Designing a minibinder against an SgcJ/EcaC family oxidoreductase

Target, a bacterial SgcJ/EcaC family oxidoreductase: MSETKEAGVRAAIQAFHKAFDDGFTGPAEYATEDWNHINPYGGRDRGREATLKTVRQVHQTFLKGTTDTIEDMDIRFATTDVAVATVISVMSPFTSPDGVKHGVERHIRTFVVTKRGDRWLIMQDHNTTIVDLSR

Starting binder: MTEKERLIEELLELLKKYFSDKEFVELVFNDFDEEQLAFFLEYIKEFERSGKLSVLDEFQRRFFKKFPATNSSALNIFFYFLRRRNR

All structures and binding outcomes here are computed predictions rather than measurements.

1. Does F24Y+L27I+R85I in the binder improve or worsen binding? It is predicted to worsen it, so the starting design remains the running best. Binder Y24 and I27 keep the old packing partners, but I85 cannot make arginine's hydrogen bond to the backbone of target D98. Binder D21 also loses its bond to the backbone of target F62. Either loss may contribute.

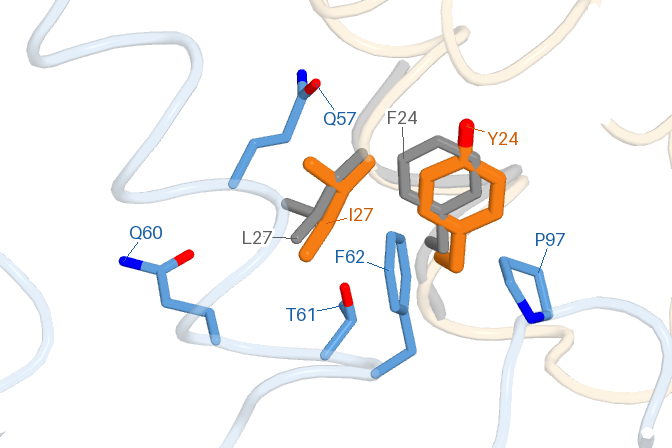
F24Y+L27I near target Q57, T61, F62 and P97, with old side chains gray, new ones orange and target residues blue. Here and below, any dashes link polar atoms that lie close in one sampled model; the text counts only contacts that most of the models share.

2. Is complex formation favoured or disfavoured by S20E+D31E? Neither, by prediction, and the starting design stays. Binder E31 keeps the negative charge, the salt bridge to target K53 and the hydrogen bond to target Q57. Binder E20 trades a hydrogen bond to target G99 for packing against target D98 and G99, while binder R85 loses its bond to that D98.

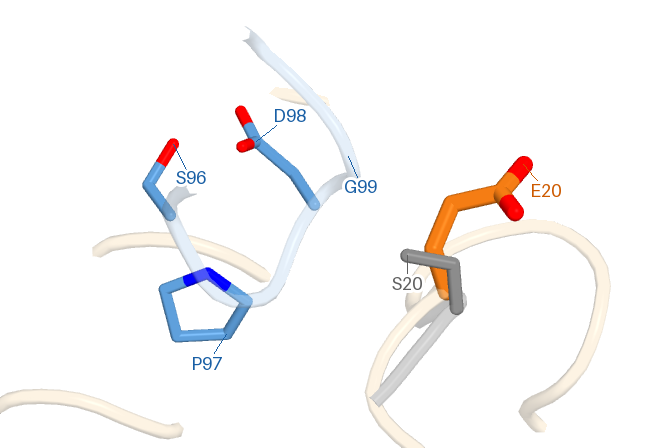
S20E beside target S96, P97, D98 and G99.

3. Would you classify F24L+S72D as affinity-enhancing, affinity-reducing or neutral? Strongly affinity-reducing in the model. Binder L24 still touches target T61, F62 and P97, and binder D72 gains a hydrogen bond to the backbone of target R44. However, binder S73 loses its backbone bonds to target N39 and D45, and binder I77 leaves target F62. Either the missing aromatic ring or these rearrangements could be costly.

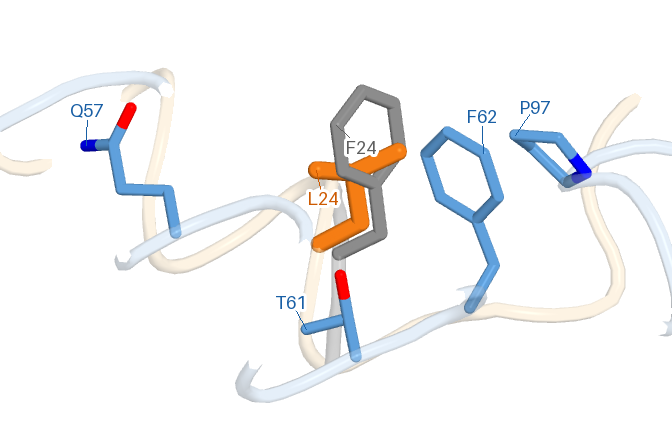
F24L among target Q57, T61, F62 and P97.

4. Would S20D+D21L+E23R disrupt binding? Yes, predicted binding is weaker. Binder L21 rests against target T61 and F62 but cannot reproduce aspartate's hydrogen bond to the F62 backbone. Binder D20 loses serine's bond to target G99, and binder R23 brings a positive charge close to target K64. Repulsion may add to the cost of the lost bonds.

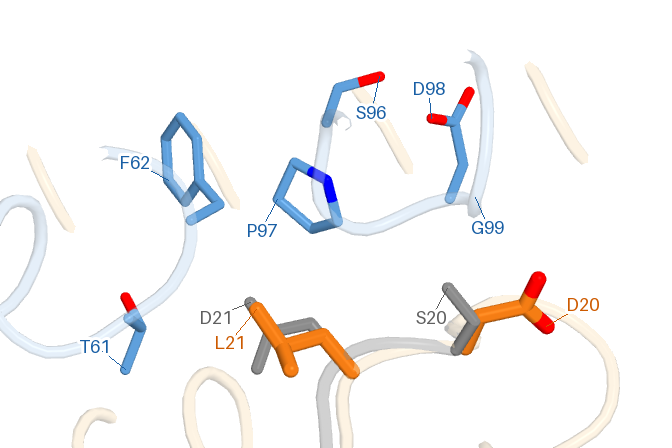
S20D+D21L near target T61, F62 and S96 through G99.

5. Where does S20T+E23K+S73G land relative to the running best? Above it in predicted binding, and all three substitutions are carried forward. Binder T20 adds a hydrogen bond to the backbone of target P97 and packs against target G99, while binder K23 only grazes target T61. Binder G73 gives up serine's side-chain contacts but keeps a backbone bond to target D45, and binder I77 now reaches target N39. Glycine may let the helix sit closer, though no substitution is isolated.

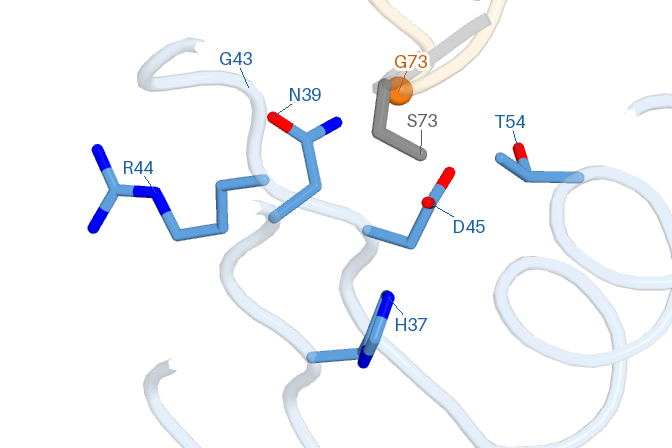
S73G facing target N39, G43, R44 and D45.

6. Does D21N+N71Q+F81L improve or worsen binding? Neither; the prediction is about neutral, and the running best stays. Binder N21 keeps its backbone bond to target P97 but loses the bond to target F62. Binder Q71 gives up a faint contact with target R44. Binder L81 leaves target Y41 and S96 but still meets P97 and D98, which may be enough here.

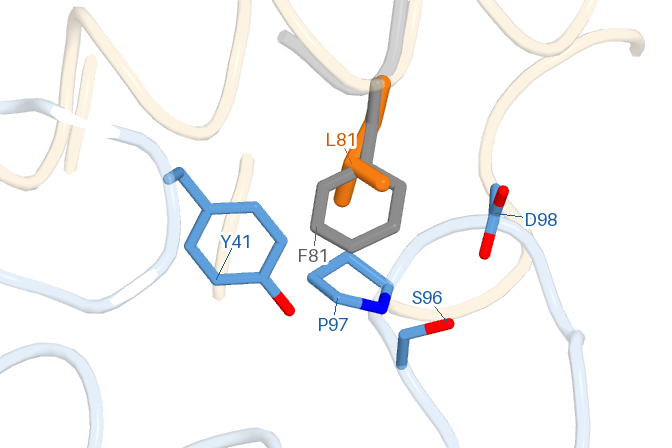
F81L beside target Y41, S96, P97 and D98.

7. Is complex formation favoured or disfavoured by N71Q+F81L alone? Neither; computed binding is about unchanged, and the pair is not kept. Binder Q71 again has no lasting partner, and binder L81 covers only target P97 and D98. Since this mutant differs from the previous one only in keeping binder D21, aspartate and the similarly shaped asparagine appear roughly interchangeable there.

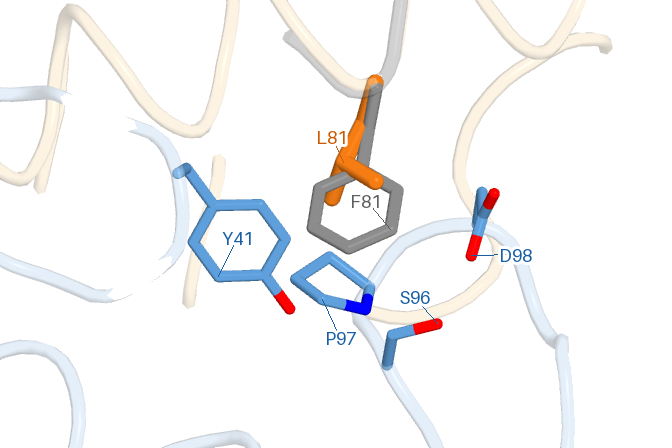
F81L with target Y41 and S96 through D98.

8. Is F24M+A74F+N76L affinity-enhancing, affinity-reducing or neutral? It is predicted to be affinity-reducing. Binder F74 gains packing against target Q57 and V58, and binder L76 against target G42, but binder L27 and D31 lose their hydrogen bonds to target Q57. Binder M24 keeps phenylalanine's partners. The new ring may crowd the target helix, or flexible methionine may fit less well than the ring it replaces.

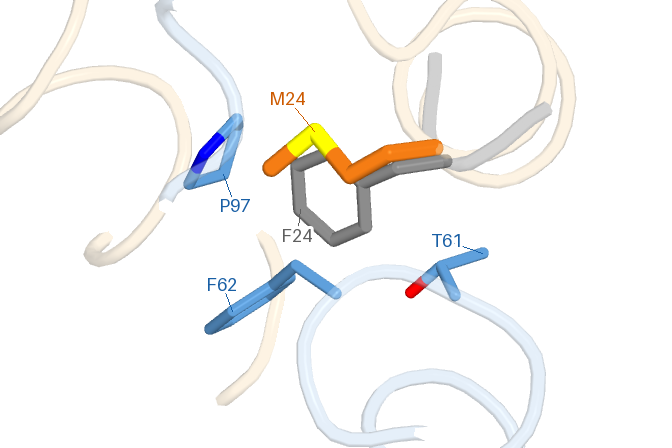
F24M against target T61, F62 and P97.

9. Would F19L+F24V disrupt binding? Yes, severely, according to the prediction. Binder L19 loses its hold on target P97, and the short binder V24 reaches that proline but no longer target T61 or F62. Nearby hydrogen bonds to target F62 and Q57 also disappear. Removing both rings probably leaves too little nonpolar surface to cover these target loops.

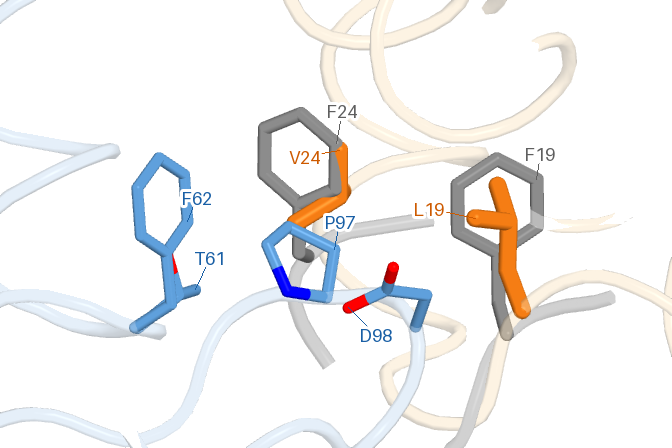
F19L+F24V near target T61, F62, P97 and D98.

10. Where does F24N+I77V+F81Y land relative to the running best? Below it in modelled binding. Binder N24 gains a hydrogen bond to target T61 but leaves target P97, and the shorter binder V77 loses target N39. Binder Y81 keeps the ring's contacts and adds a hydrogen bond to target Y41. The new polar contacts apparently fail to repay the lost packing.

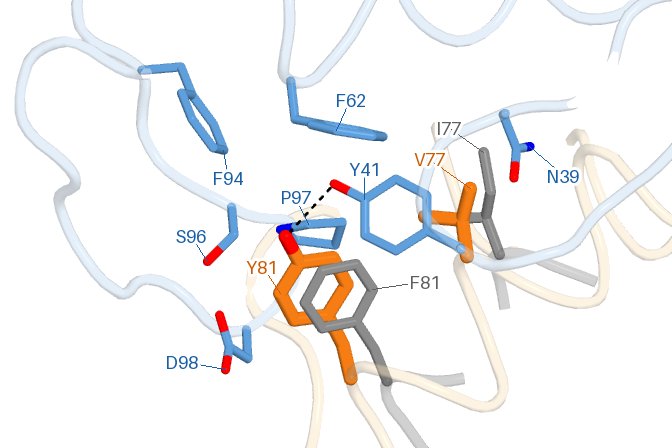
I77V+F81Y among target N39, Y41, F62 and P97.

11. Does D21Y+I77M improve or worsen binding? It is expected to worsen it. Binder Y21 spreads over target T61, F62 and P97, bonding to the backbone of T61 instead of F62. Binder M77 exchanges target F62 for V58, and binder R84 gains contacts with target S96 and V100. With so much gained, the contacts do not readily explain the decline.

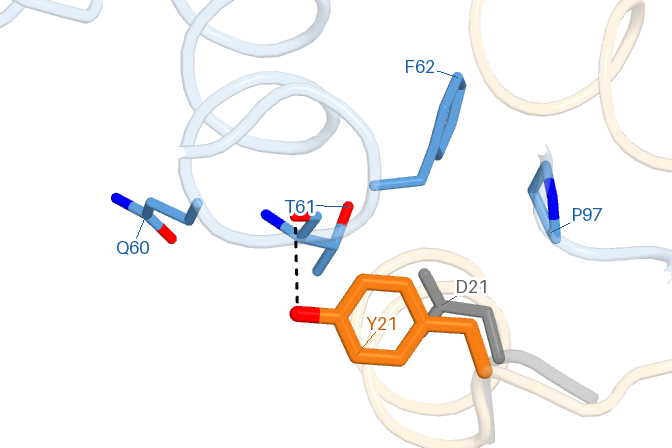
D21Y beside target Q60, T61, F62 and P97.

12. Is complex formation favoured or disfavoured by D21Q+F24Q+A74Y? Heavily disfavoured in the model. Binder Q21 makes no lasting contact, losing even the backbone bond to target P97, and binder Q24 leaves target F62. Binder Y74 gains packing against target Q57 and V58, but hydrogen bonds to target Q57 and G99 vanish. A loosened grip on the target's loops is a plausible cause.

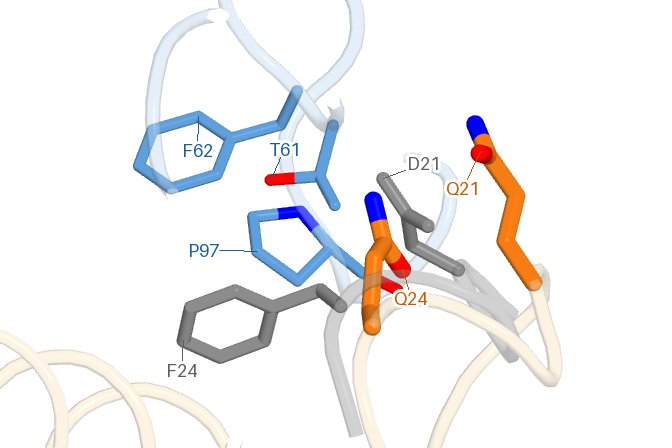
D21Q+F24Q near target T61, F62 and P97.

13. Would you call N76L+Y80F+F81Y affinity-enhancing, affinity-reducing or neutral? Neutral by prediction, so the running best stays. Binder L76 lies along target Y41, G42 and G43. Binder F80 still meets target Y41 without a hydroxyl, and binder Y81 adds a hydrogen bond to it. The tolerance of N76L here suggests that F24M or A74F matters more in mutant 8.

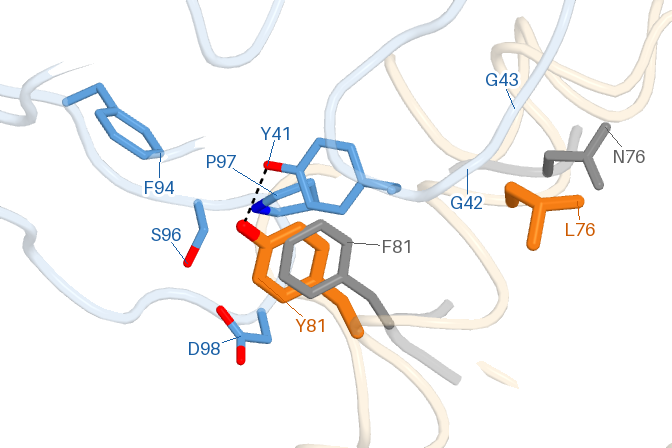
N76L+F81Y among target Y41, G42, G43 and P97.

14. Would D21M+N71Y+G73L disrupt binding? Yes, a large loss is predicted. Binder L73 puts a bulky side chain against target N39, G43, D45 and T54 and loses glycine's backbone bond to that D45. Binder M21 loses the hydrogen bond to target F62, while binder Y71 gains one to target R44. Leucine may wedge the surfaces apart, although the other substitutions could share the cost.

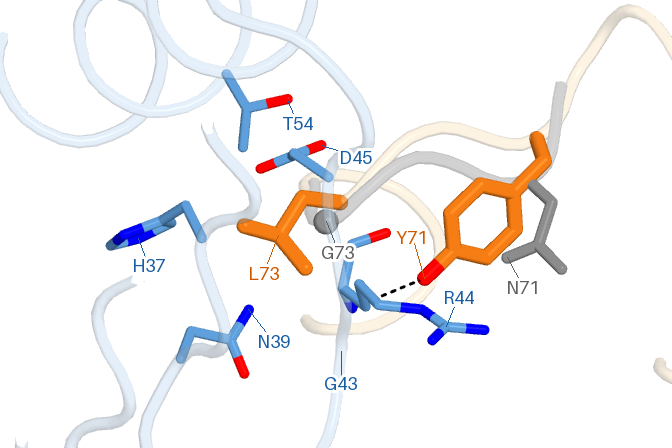
N71Y+G73L facing target N39, G43, R44, D45 and T54.

15. Where does F24M+N76H+I77T land relative to the running best? Far below it in computed binding. Binder M24 keeps the same partners, binder H76 adds contact with target G42, and binder T77 forms a hydrogen bond to target N39. The contacts alone do not explain the drop. Possibly threonine suits the rings of target Y41 and F62 less well than the larger, nonpolar isoleucine.

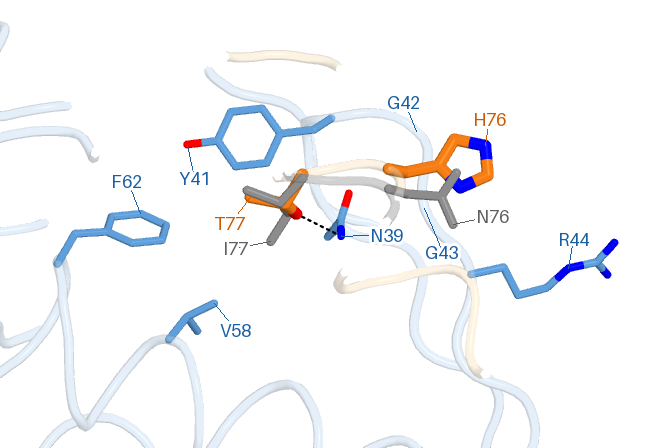
N76H+I77T near target N39, Y41, G42, G43 and F62.

16. Does N76D+Y80P+F81I improve or worsen binding? It worsens predicted binding. Binder D76 and P80 keep their contacts with target G43 and Y41 respectively, while binder I81 loses target Y41 and S96. Leucine loses the same contacts in mutants 6 and 7 without evident cost, so suspicion falls partly on proline, which interrupts a helix's backbone hydrogen bonding.

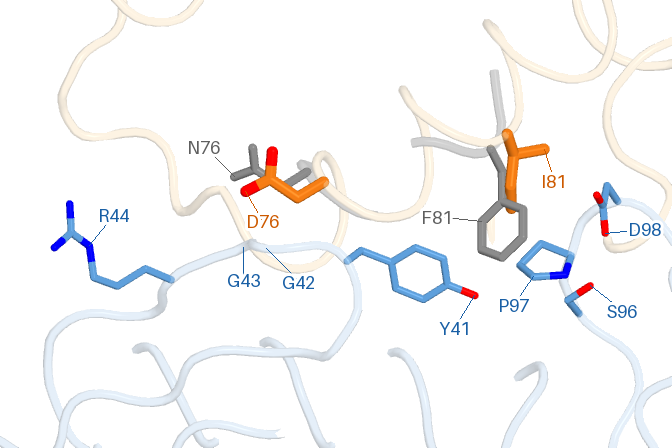
N76D+F81I beside target Y41, G43, S96, P97 and D98.

17. Is complex formation favoured or disfavoured by D31P+F81Y? Neither; modelled binding is about the same, and the running best stays. Binder P31 gives up the salt bridge to target K53 and the hydrogen bond to target Q57. Binder Y81 bonds to target Y41, and binder N71 gains contacts with target D45 and R46. Either the salt bridge matters little or these gains offset its loss.

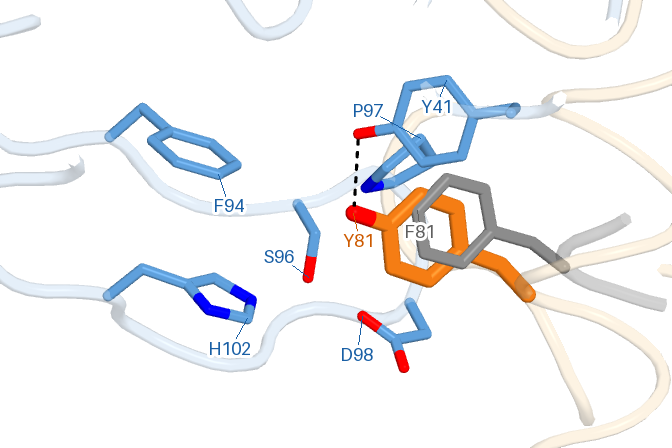
F81Y among target Y41, F94, S96, P97 and D98.

18. Is L27D+T70V affinity-enhancing, affinity-reducing or neutral? It is predicted to be affinity-enhancing, and both substitutions are carried forward. Binder D27 still touches target Q57, though binder D27 and D31 no longer hydrogen-bond to it. Where binder T70 has no lasting contact, V70 bonds through its backbone to target R46, which binder P68 and N71 now engage too. A better-seated binder loop may explain the gain, but neither substitution can be credited alone.

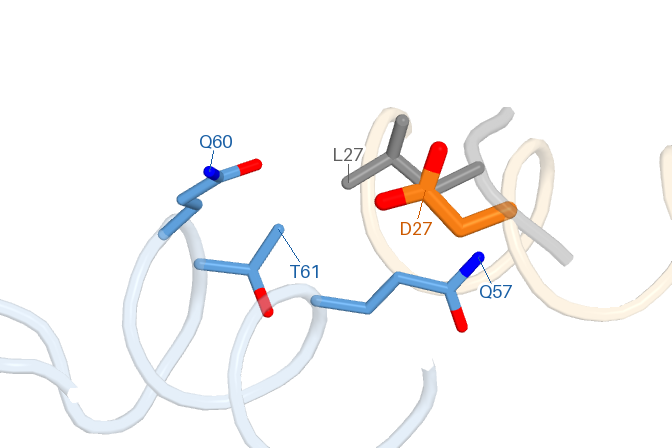
L27D beside target Q57, Q60 and T61.

19. Would D27L+N71Q+F81L disrupt binding? Yes, computed binding is weaker, and the running best stays. Binder L27 regains its backbone bond to target Q57, but binder L81 leaves target Y41 and S96. Binder Q71 loses target D45 and R46, and neighbouring backbone bonds to target R44 and R46 disappear. N71Q+F81L looks neutral in mutant 7, so binder N71 may matter more once its loop is engaged, or the reversal at binder position 27 may be responsible.

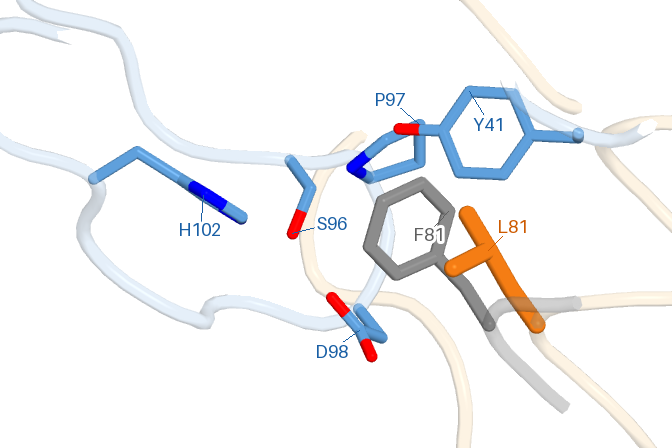
F81L near target Y41, S96, P97, D98 and H102.

The best design overall is mutant 18, which carries S20T+E23K+L27D+T70V+S73G. It is predicted to bind better than the start, with a confidently modelled interface.

Final binder: MTEKERLIEELLELLKKYFTDKKFVEDVFNDFDEEQLAFFLEYIKEFERSGKLSVLDEFQRRFFKKFPAVNSGALNIFFYFLRRRNR

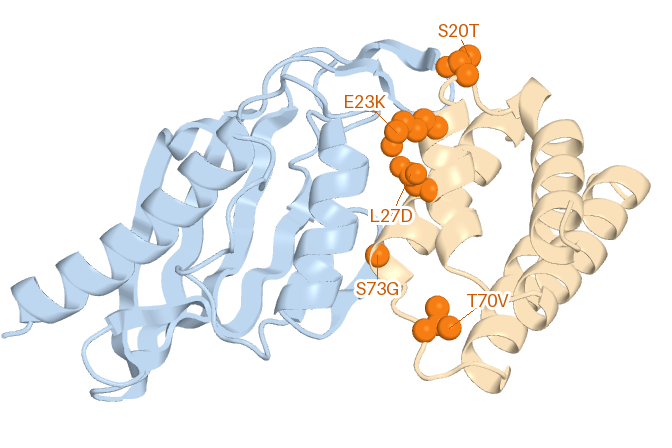
The final complex, with the target pale blue, the binder pale orange and side chains that differ from the start as orange spheres.

The predictions favour a binder that covers target T61, F62 and P97 with nonpolar surface. Binder F24 spans all three, supported by binder F19 on the proline and binder I77 against target Y41 and F62. Every mutant replacing F24 or I77 fares worse, though always alongside other substitutions, so phenylalanine and isoleucine are the safest choices. Binder T20 and D21 hold target P97 through their backbones. Position 21 seems to suit a short polar side chain, aspartate or asparagine.

The predictions also favour close backbone contact with target N39 through R46, made by binder residues 68 to 73, with valine at 70, asparagine at 71 and glycine at 73 in the best design. Binder position 80 accepts tyrosine or phenylalanine against target Y41, as does position 81, where leucine is sometimes tolerated. The salt bridge from binder D31 to target K53 appears replaceable.

They argue against bulk at binder positions 73 and 74, proline at 80, and small or polar replacements at 24 and 77, although each warning comes from combined substitutions. Extra hydrogen bonds do not rescue the mutants that lose the central packing.